# Side-chain swaps in a minibinder against a PPOX class F420-dependent oxidoreductase

The target is a PPOX class F420-dependent oxidoreductase with the sequence: MAVKLTDEQAKLLRDAKSFIHLATINKDGSPQVSPVWVDFDGTNVVINSEQKRRKVRNMKRDPRVSFSVQDPANPYHYVEIRGRVIEITPNGGFEGIDRLAKKYMGVDKYPGNQPGDVRVIIKIEPEHITGMG

The starting design is a 78-residue minibinder with the sequence: QNLTYIPGATPEEKAKNEELFRFMEDLVRRLARAGYTDYVLLSPFLYDRMEAEGQKLGVDDDAADQLHPNLMAALAAQ

Co-folded model of the target and the binder:
Amino acid sequence: MAVKLTDEQAKLLRDAKSFIHLATINKDGSPQVSPVWVDFDGTNVVINSEQKRRKVRNMKRDPRVSFSVQDPANPYHYVEIRGRVIEITPNGGFEGIDRLAKKYMGVDKYPGNQPGDVRVIIKIEPEHITGMG
Amino acid sequence: QNLTYIPGATPEEKAKNEELFRFMEDLVRRLARAGYTDYVLLSPFLYDRMEAEGQKLGVDDDAADQLHPNLMAALAAQ
């Protein structure tokens, strides 16, 4: 069942130069955790990756995810979200990673793309939210 | 700090993993020269580049996962 972020929680994901530590489920059921830049579209958590990354393979197989994000300006302000991947799409994927690169690095184009890459936008529907601050 | 462990069950695996680590060290130096020194904020970028280069080199996912914290620890020691 989807839940709604408060405005302050949404700002932490959308506006702050925070990033998430995203947990996904490996084929053997063990967790894999990795750092990921983050956005928020008003309803869902939005991340971007390349289609061949381990986290994307995991999310395609099992949509259950969890993450924490800490406010870089106040370490006692954080959000923990348990959620479900509801969309993985290449549509707008390169524009999406460019937008994140502008937010976090101040550049117009993501400098990490390689020939043959397919960037995907991943939407995560929050199902459980806890936090502090 | 000497977190330079390079995983690998065979000499060939270890050589690929070492090549990936050296690539990442060079990338960090190039970022620093370009003025990008907030390595914590850039951790997702560094992780993505490590995965991309590791896949190109045929590095195992678990080995690549170990190399990122070793890289971040080496950066913190600077």

All structures and binding effects described here are predicted by computation, and none has been measured.

## The second helix and its flanking contacts

The first design swaps binder Phe45 to Leu, Tyr47 to Phe, Arg49 to Glu and Gln55 to Met, and is predicted to bind far worse than the start. Originally, Phe45 lies against target Trp37, Met105, Tyr110 and Pro111, and Arg49 against target Gly112. Tyr47 hydrogen-bonds to target Gln32, and Gln55 to target Arg53 and the Lys52 backbone. The variant cannot be placed reliably on the target, so its contacts offer no explanation. The start remains the working design.

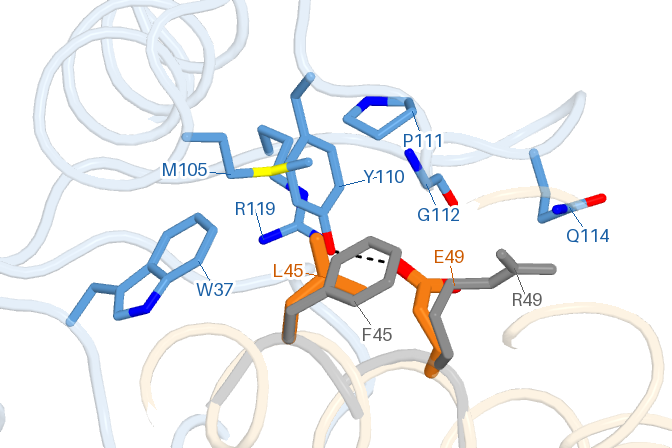
Phe45 to Leu and Arg49 to Glu near target Trp37, Tyr110 and Gly112, with old side chains in gray, new ones in orange and target residues in blue. Throughout, dashed lines are the polar contacts of just the one model drawn; the text follows the consensus of the predictions, so the two can differ.

Swapping binder Ala52 to Asn alone makes the modelled interaction much weaker. Alanine only grazes target Arg53 and Gln114, whereas asparagine rests against Gln114 and hydrogen-bonds to target Asp117. Elsewhere, binder Tyr47 loses its hydrogen bond to target Gln32, binder Glu51 its bond to the target Arg54 backbone, and binder Leu41 its contact with target Tyr104. The larger side chain may shift the helix, and alanine is kept.

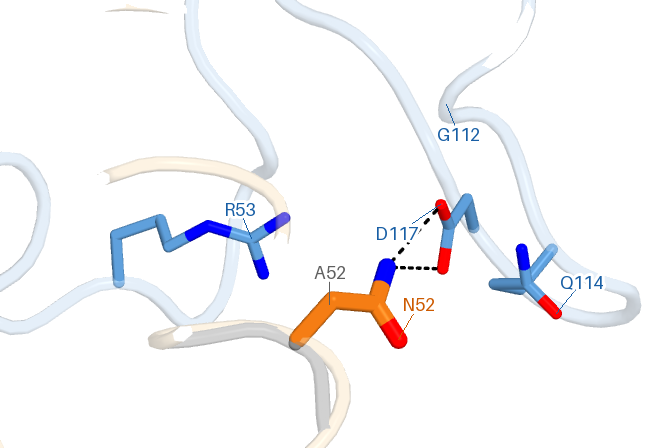
Ala52 to Asn beside target Arg53, Gln114 and Asp117.

A design combining binder Ser43 to Lys, Pro44 to Asn, Phe45 to Trp and Glu51 to Tyr is predicted to bind far more weakly and is dropped. In the working design, Ser43 touches target Pro35, and Pro44 nestles among target Phe19, Pro35, Val36 and Trp37, beside the patch that Phe45 covers. Glu51 forms a salt bridge with target Lys55. Both nonpolar fit and charge pairing could suffer, but no dependable bound structure emerges to show how.

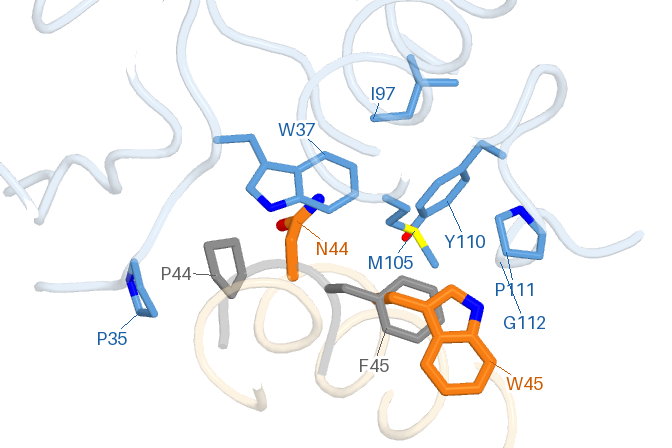
Phe45 to Trp and Pro44 to Asn with target Pro35, Trp37, Met105 and Tyr110.

The next design changes binder Tyr36 to Gln, Asp48 to Asn, Glu51 to Gln and Asp61 to Glu, and the modelled interaction gets stronger. Gln36, in a loop, preserves tyrosine's contact with target Met105 and the hydrogen bond to its backbone. On the third helix, Glu61 forms salt bridges with target Arg54 and Arg57, where the shorter aspartate pairs only with Arg57.

On the second helix, Asn48 gives up salt bridges to target Arg53 and Arg119, and Gln51 loses its links to target Lys55 and the Arg54 backbone. Binder Gln55 also releases the target Lys52 backbone. The reach of Glu61 may outweigh these losses, although its effect is not isolated. All four swaps enter the working design.

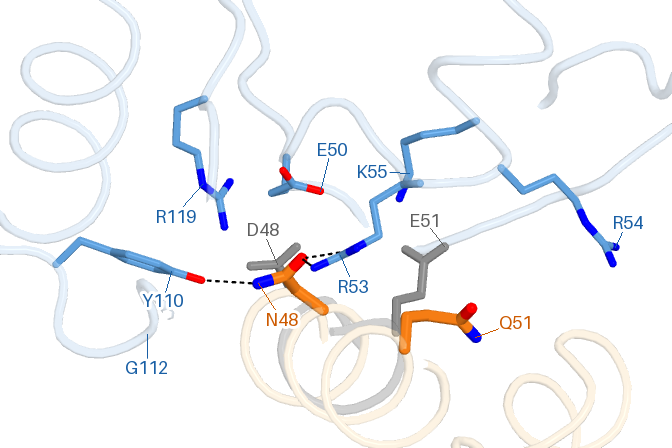
Asp48 to Asn and Glu51 to Gln among target Arg53, Arg54, Lys55, Tyr110 and Arg119.

With binder Asn48 returned to Asp, the design is predicted to bind more tightly. Asparagine hydrogen-bonds to target Arg53 and Tyr110, while aspartate keeps the Tyr110 bond and restores the salt bridges to target Arg53 and Arg119. Binder Glu61 also settles against target Arg54. A negative charge appears to suit these arginines better than a neutral amide of similar shape, which suggests that the previous gain comes despite Asn48. Asp48 is carried forward.

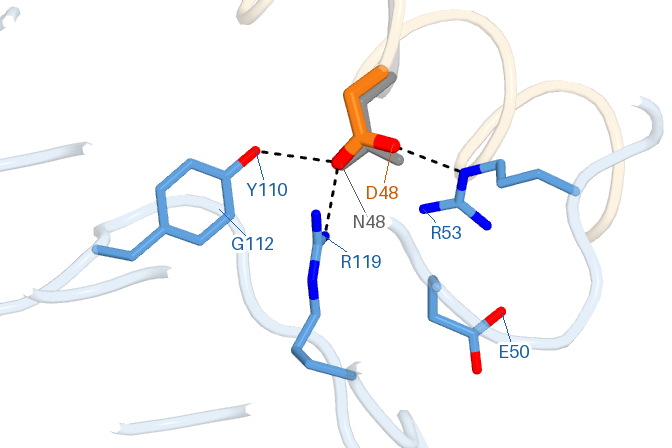
Asn48 to Asp with target Arg53, Tyr110 and Arg119.

Changing binder Arg49 to Met leaves the modelled interaction about as strong as before. Arginine lies against target Gly112, and methionine reaches target Tyr110 as well. The added nonpolar contact brings no clear benefit on its own, so the working design keeps arginine.

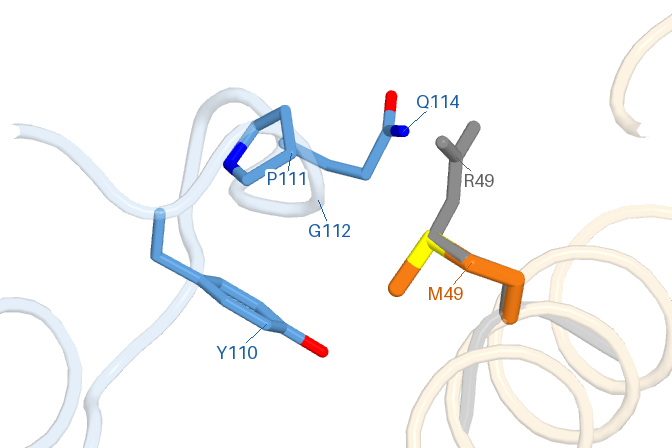
Arg49 to Met beside target Tyr110, Pro111 and Gly112.

A design with binder Tyr5 to Asp, Met24 to Ala, Arg49 to Met and Gln51 to Glu is predicted to bind better. Position 5 in a loop and position 24 in the first helix have no lasting contact with the target, before or after. Met49 again reaches target Tyr110. Where Gln51 only leans on target Arg53, glutamate adds a salt bridge to target Lys55 and a hydrogen bond to the Arg54 backbone, although binder Glu61 loses its salt bridge with Arg54.

The restored acid is a plausible source of the gain, since Met49 alone changes little, but the distant swaps could contribute through the binder's fold. This becomes the working design.

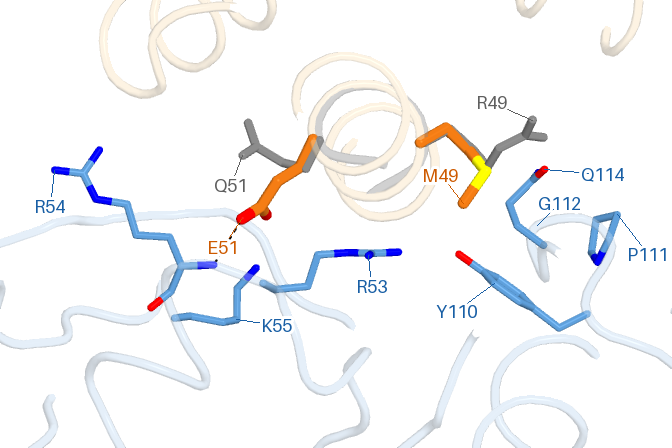
Arg49 to Met and Gln51 to Glu with target Arg53, Arg54, Lys55 and Tyr110.

Swapping binder Tyr47 to Arg, Ala52 to Gln, Lys56 to Tyr and Glu61 to Gln weakens the modelled interaction greatly. Arg47 still touches target Pro35 but lacks tyrosine's contact with target Ser34 and hydrogen bond to Gln32. Tyr56 loses lysine's hydrogen bond to target Gln114, and Gln61 the salt bridge to target Arg57. Gln52 gains hydrogen bonds to target Arg53 and Asp117, yet binder Glu51 lets go of the target Arg54 backbone, as it does with Asn52. The cost cannot be assigned to one swap, and none is kept.

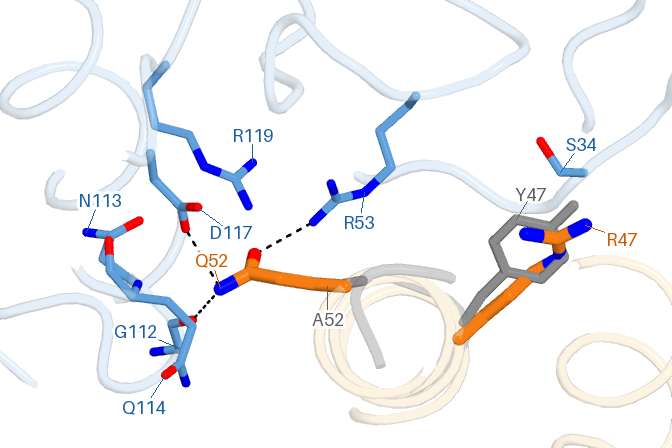
Tyr47 to Arg and Ala52 to Gln near target Ser34, Arg53, Gln114 and Asp117.

## The patch around target Trp37 and its polar surroundings

When binder Pro44 alone changes to Tyr, the design is predicted to bind far worse. Tyrosine retains proline's contacts with target Val36 and Trp37 but loses those with Phe19 and Pro35. Binder Leu41 also parts from target Tyr104, and binder Met49 from target Tyr110. The compact proline ring probably fits a hollow that cannot take a large aromatic group without displacing its neighbours. Proline stays.

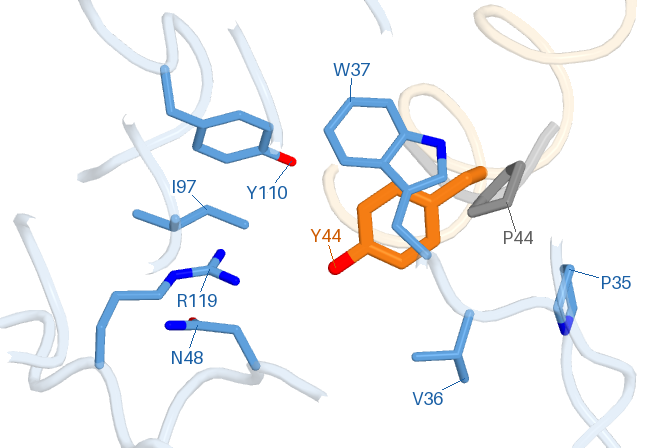
Pro44 to Tyr against target Pro35, Val36 and Trp37.

Much weaker binding is predicted for the combination of binder Met49 to Leu, Ala52 to Leu, Gln55 to Leu and Glu61 to Arg. Its bound position is uncertain, so only the old contacts offer clues. A leucine side chain cannot replace the hydrogen bond from Gln55 to the target Lys52 backbone, and Arg61 would bring positive charge toward target Arg54 and Arg57. The working design is unchanged.

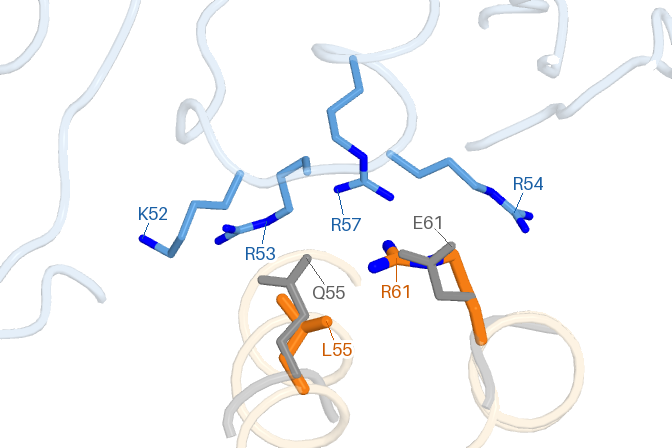
Glu61 to Arg and Gln55 to Leu with target Lys52, Arg53, Arg54 and Arg57.

The single swap of binder Phe45 to Lys makes the modelled interaction far weaker. In the working design, the phenyl ring sits among target Trp37, Tyr110, Pro111 and Gly112, whereas the lysine variant finds no trustworthy placement. A flexible, charged side chain is presumably a poor substitute on this largely nonpolar surface, and phenylalanine is retained.

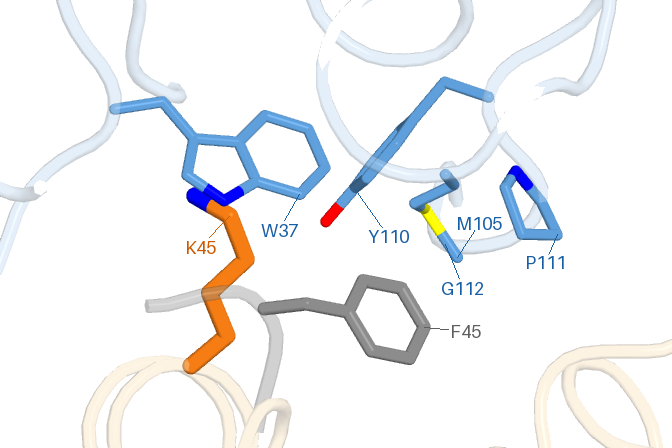
Phe45 to Lys with target Trp37, Met105, Tyr110 and Pro111.

Further along the second helix, changing binder Lys56 to Leu gives a design predicted to bind much more weakly. Lysine hydrogen-bonds to target Gln114, while leucine finds no steady partner. The hydrogen bonds from binder Tyr47 to target Gln32 and from binder Glu51 to the target Arg54 backbone also disappear, as does the contact of binder Leu41 with target Tyr104. New contacts, including a salt bridge from Glu51 to target Arg53, apparently fail to compensate. Lys56 may help to position the helix, and it is kept.

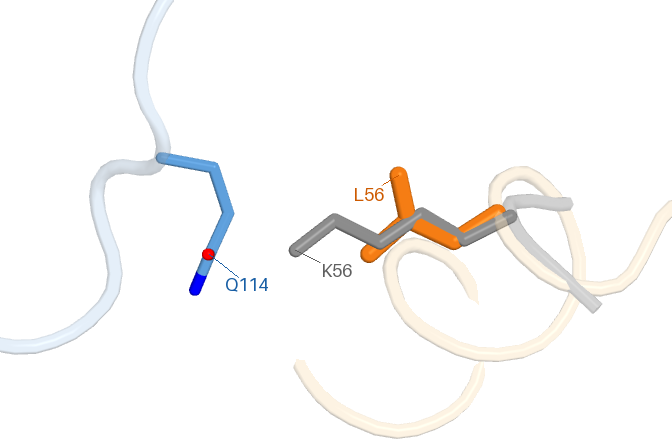
Lys56 to Leu beside target Gln114.

The design carrying binder Leu41 to Ala, Phe45 to Tyr, Ala52 to Ser and Leu75 to Ser is predicted to bind worse and is set aside. Ala41 keeps the backbone hydrogen bond to target Trp37 but loses leucine's contacts with target Lys17 and Tyr104. Tyr45 covers much the same patch as phenylalanine, Ser52 only brushes the target, and position 75 makes no steady contact.

Elsewhere, binder Val40 leaves target Phe19, binder Asp38 pairs with target Lys17, and binder Glu51 trades the target Arg54 backbone for a salt bridge with Arg53. Reduced packing around position 41 is one plausible cause of the decline.

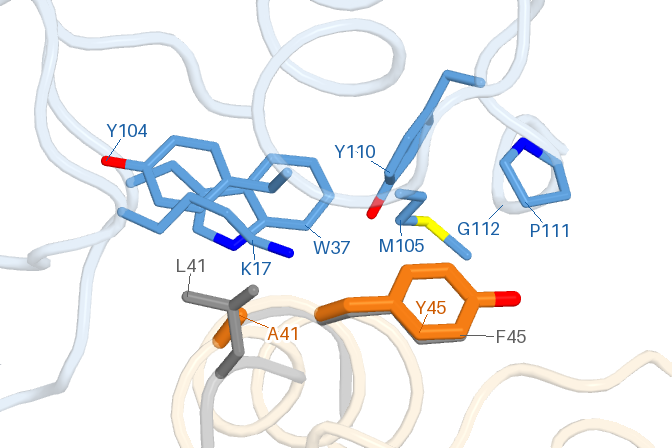
Phe45 to Tyr and Leu41 to Ala with target Lys17, Trp37, Tyr104 and Tyr110.

With binder Phe45 to Tyr as the only swap, predicted binding is essentially unchanged. The ring still meets target Trp37, Tyr110 and Pro111, though it no longer touches Gly112, and binder Met49 loses its contact with Tyr110. The site seems to tolerate the hydroxyl, which points to the other swaps, or their combination with this one, for the preceding decline. The working design keeps Phe45.

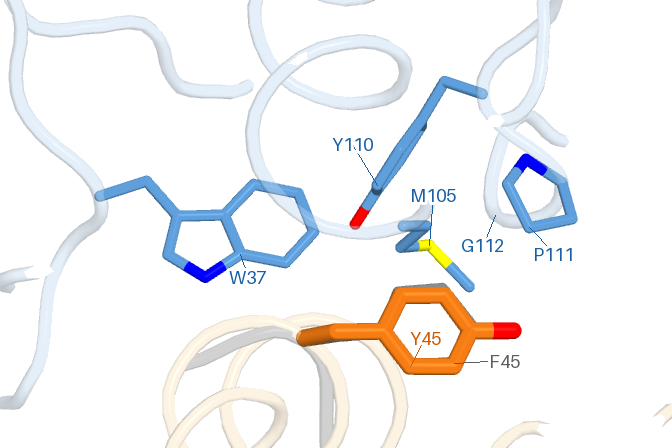
Phe45 to Tyr among target Trp37, Tyr110, Pro111 and Gly112.

## The basic stretch from target Lys52 to Arg57 and neighbouring sites

Changing binder Val40 to Glu, Asp48 to Asn, Glu61 to Arg and Asp62 to Leu produces a far weaker modelled interaction. Glu40 scarcely reaches target Phe19, on which valine rests. Asn48 again gives up the salt bridges to target Arg53 and Arg119. Arg61 and Leu62 make no lasting contact, where the acids pair with target Arg57 and Arg54, respectively. Binder Tyr47 and Asp65 also lose their hydrogen bonds to target Gln32. Removing negative charge opposite so many arginines probably explains much of the result, and the swaps are discarded.

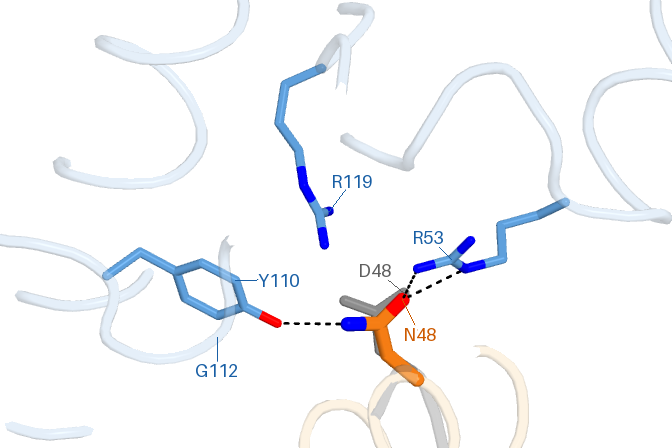
Asp48 to Asn beside target Arg53, Tyr110 and Arg119.

A design with binder Phe45 to Tyr, Met49 to Arg, Gly54 to Ala and Gln55 to His is predicted to bind more weakly and is not adopted. Tyr45 stays on the aromatic patch, Arg49 touches target Gly112 but not Tyr110, and Ala54, like glycine, has no steady target partner. His55 loses glutamine's hydrogen bond to the target Lys52 backbone, and binder Glu51 again exchanges the target Arg54 backbone for a salt bridge with Arg53. Because the alternatives at 45 and 49 make little difference singly, suspicion falls on 54 and 55, though neither is isolated.

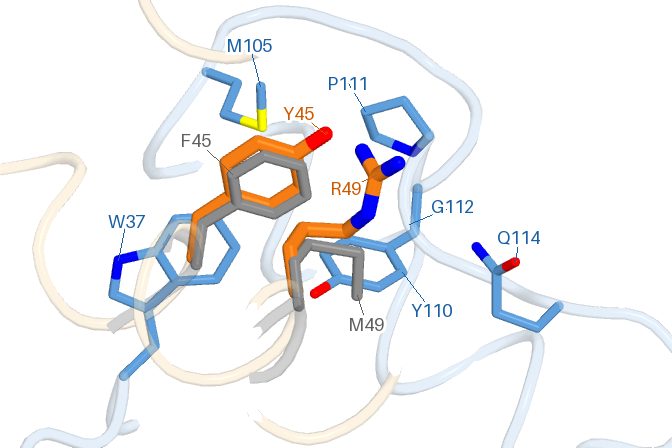
Phe45 to Tyr and Met49 to Arg with target Trp37, Met105, Tyr110 and Gly112.

When binder Ser43 changes to Asn, Glu51 to Pro, Glu61 to Lys and Asp65 to Asn, the modelled interaction becomes much weaker. In the working design, Ser43 only skims target Phe19 and Pro35, while the acids at 51, 61 and 65 pair with target Lys55, Arg57 and Arg54, respectively. The variant yields no reliable complex, so lost charge pairing and distortion of the second helix by proline remain conjectures. None of these swaps is kept.

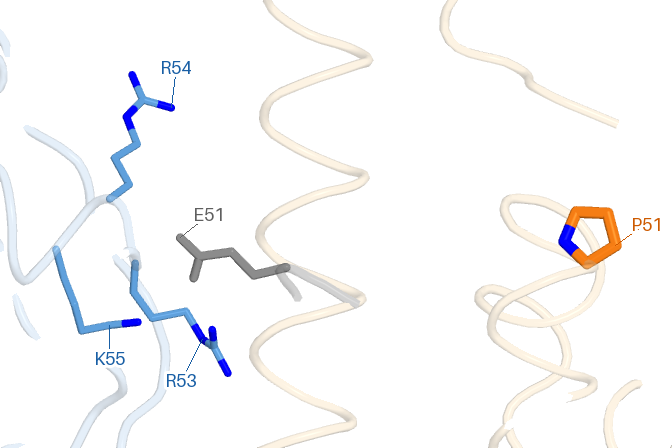
Glu51 to Pro near target Arg53, Arg54 and Lys55, with the variant laid onto the working design's pose.

## What the target wants from a binder

The best design overall carries Tyr5 to Asp, Met24 to Ala, Tyr36 to Gln, Arg49 to Met and Asp61 to Glu, and is predicted to bind far better than the start. Its sequence is: QNLTDIPGATPEEKAKNEELFRFAEDLVRRLARAGQTDYVLLSPFLYDMMEAEGQKLGVDEDAADQLHPNLMAALAAQ

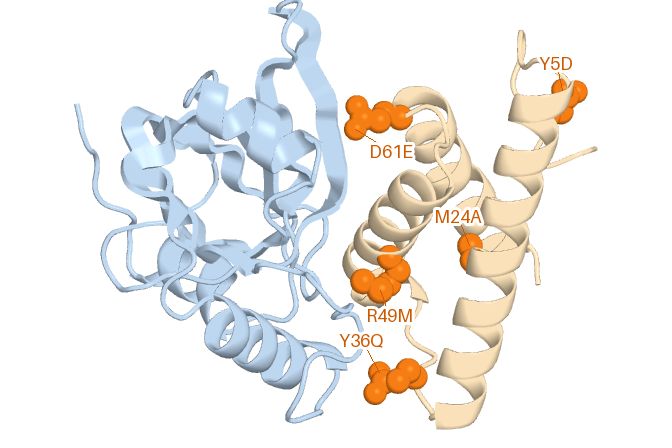
The whole final complex, with the target in pale blue, the binder in pale orange and the side chains that differ from the start as orange spheres.

The predictions favor a closely fitted nonpolar face early in the binder's second helix. Pro44 supplies a compact ring against target Phe19 and Pro35 to Trp37, and position 45 takes phenylalanine or tyrosine against target Trp37, Tyr110 and Pro111. Binder Val40, Leu41 and Leu42 extend this face, while methionine and arginine serve about equally at 49.

Opposite the target's basic residues, they favor acids. The clearest case is binder Asp48, paired with target Arg53 and Arg119. Combined swaps also support binder Glu51 at target Lys55 and the Arg54 backbone, and binder Glu61, Asp62 and Asp65 around target Arg54 and Arg57. Among the polar contacts, binder Lys56 is favored beside target Gln114, with less direct support for binder Tyr47 at target Gln32 and binder Gln55 at the target Lys52 backbone.

In the binder, the predictions argue against a bulky ring at 44, lysine at 45, leucine at 56, a neutral amide at 48 and, from combined swaps only, positive charge at 61. They also favor keeping Ala52 small, since the new hydrogen bonds made by larger residues there come with losses elsewhere along the helix.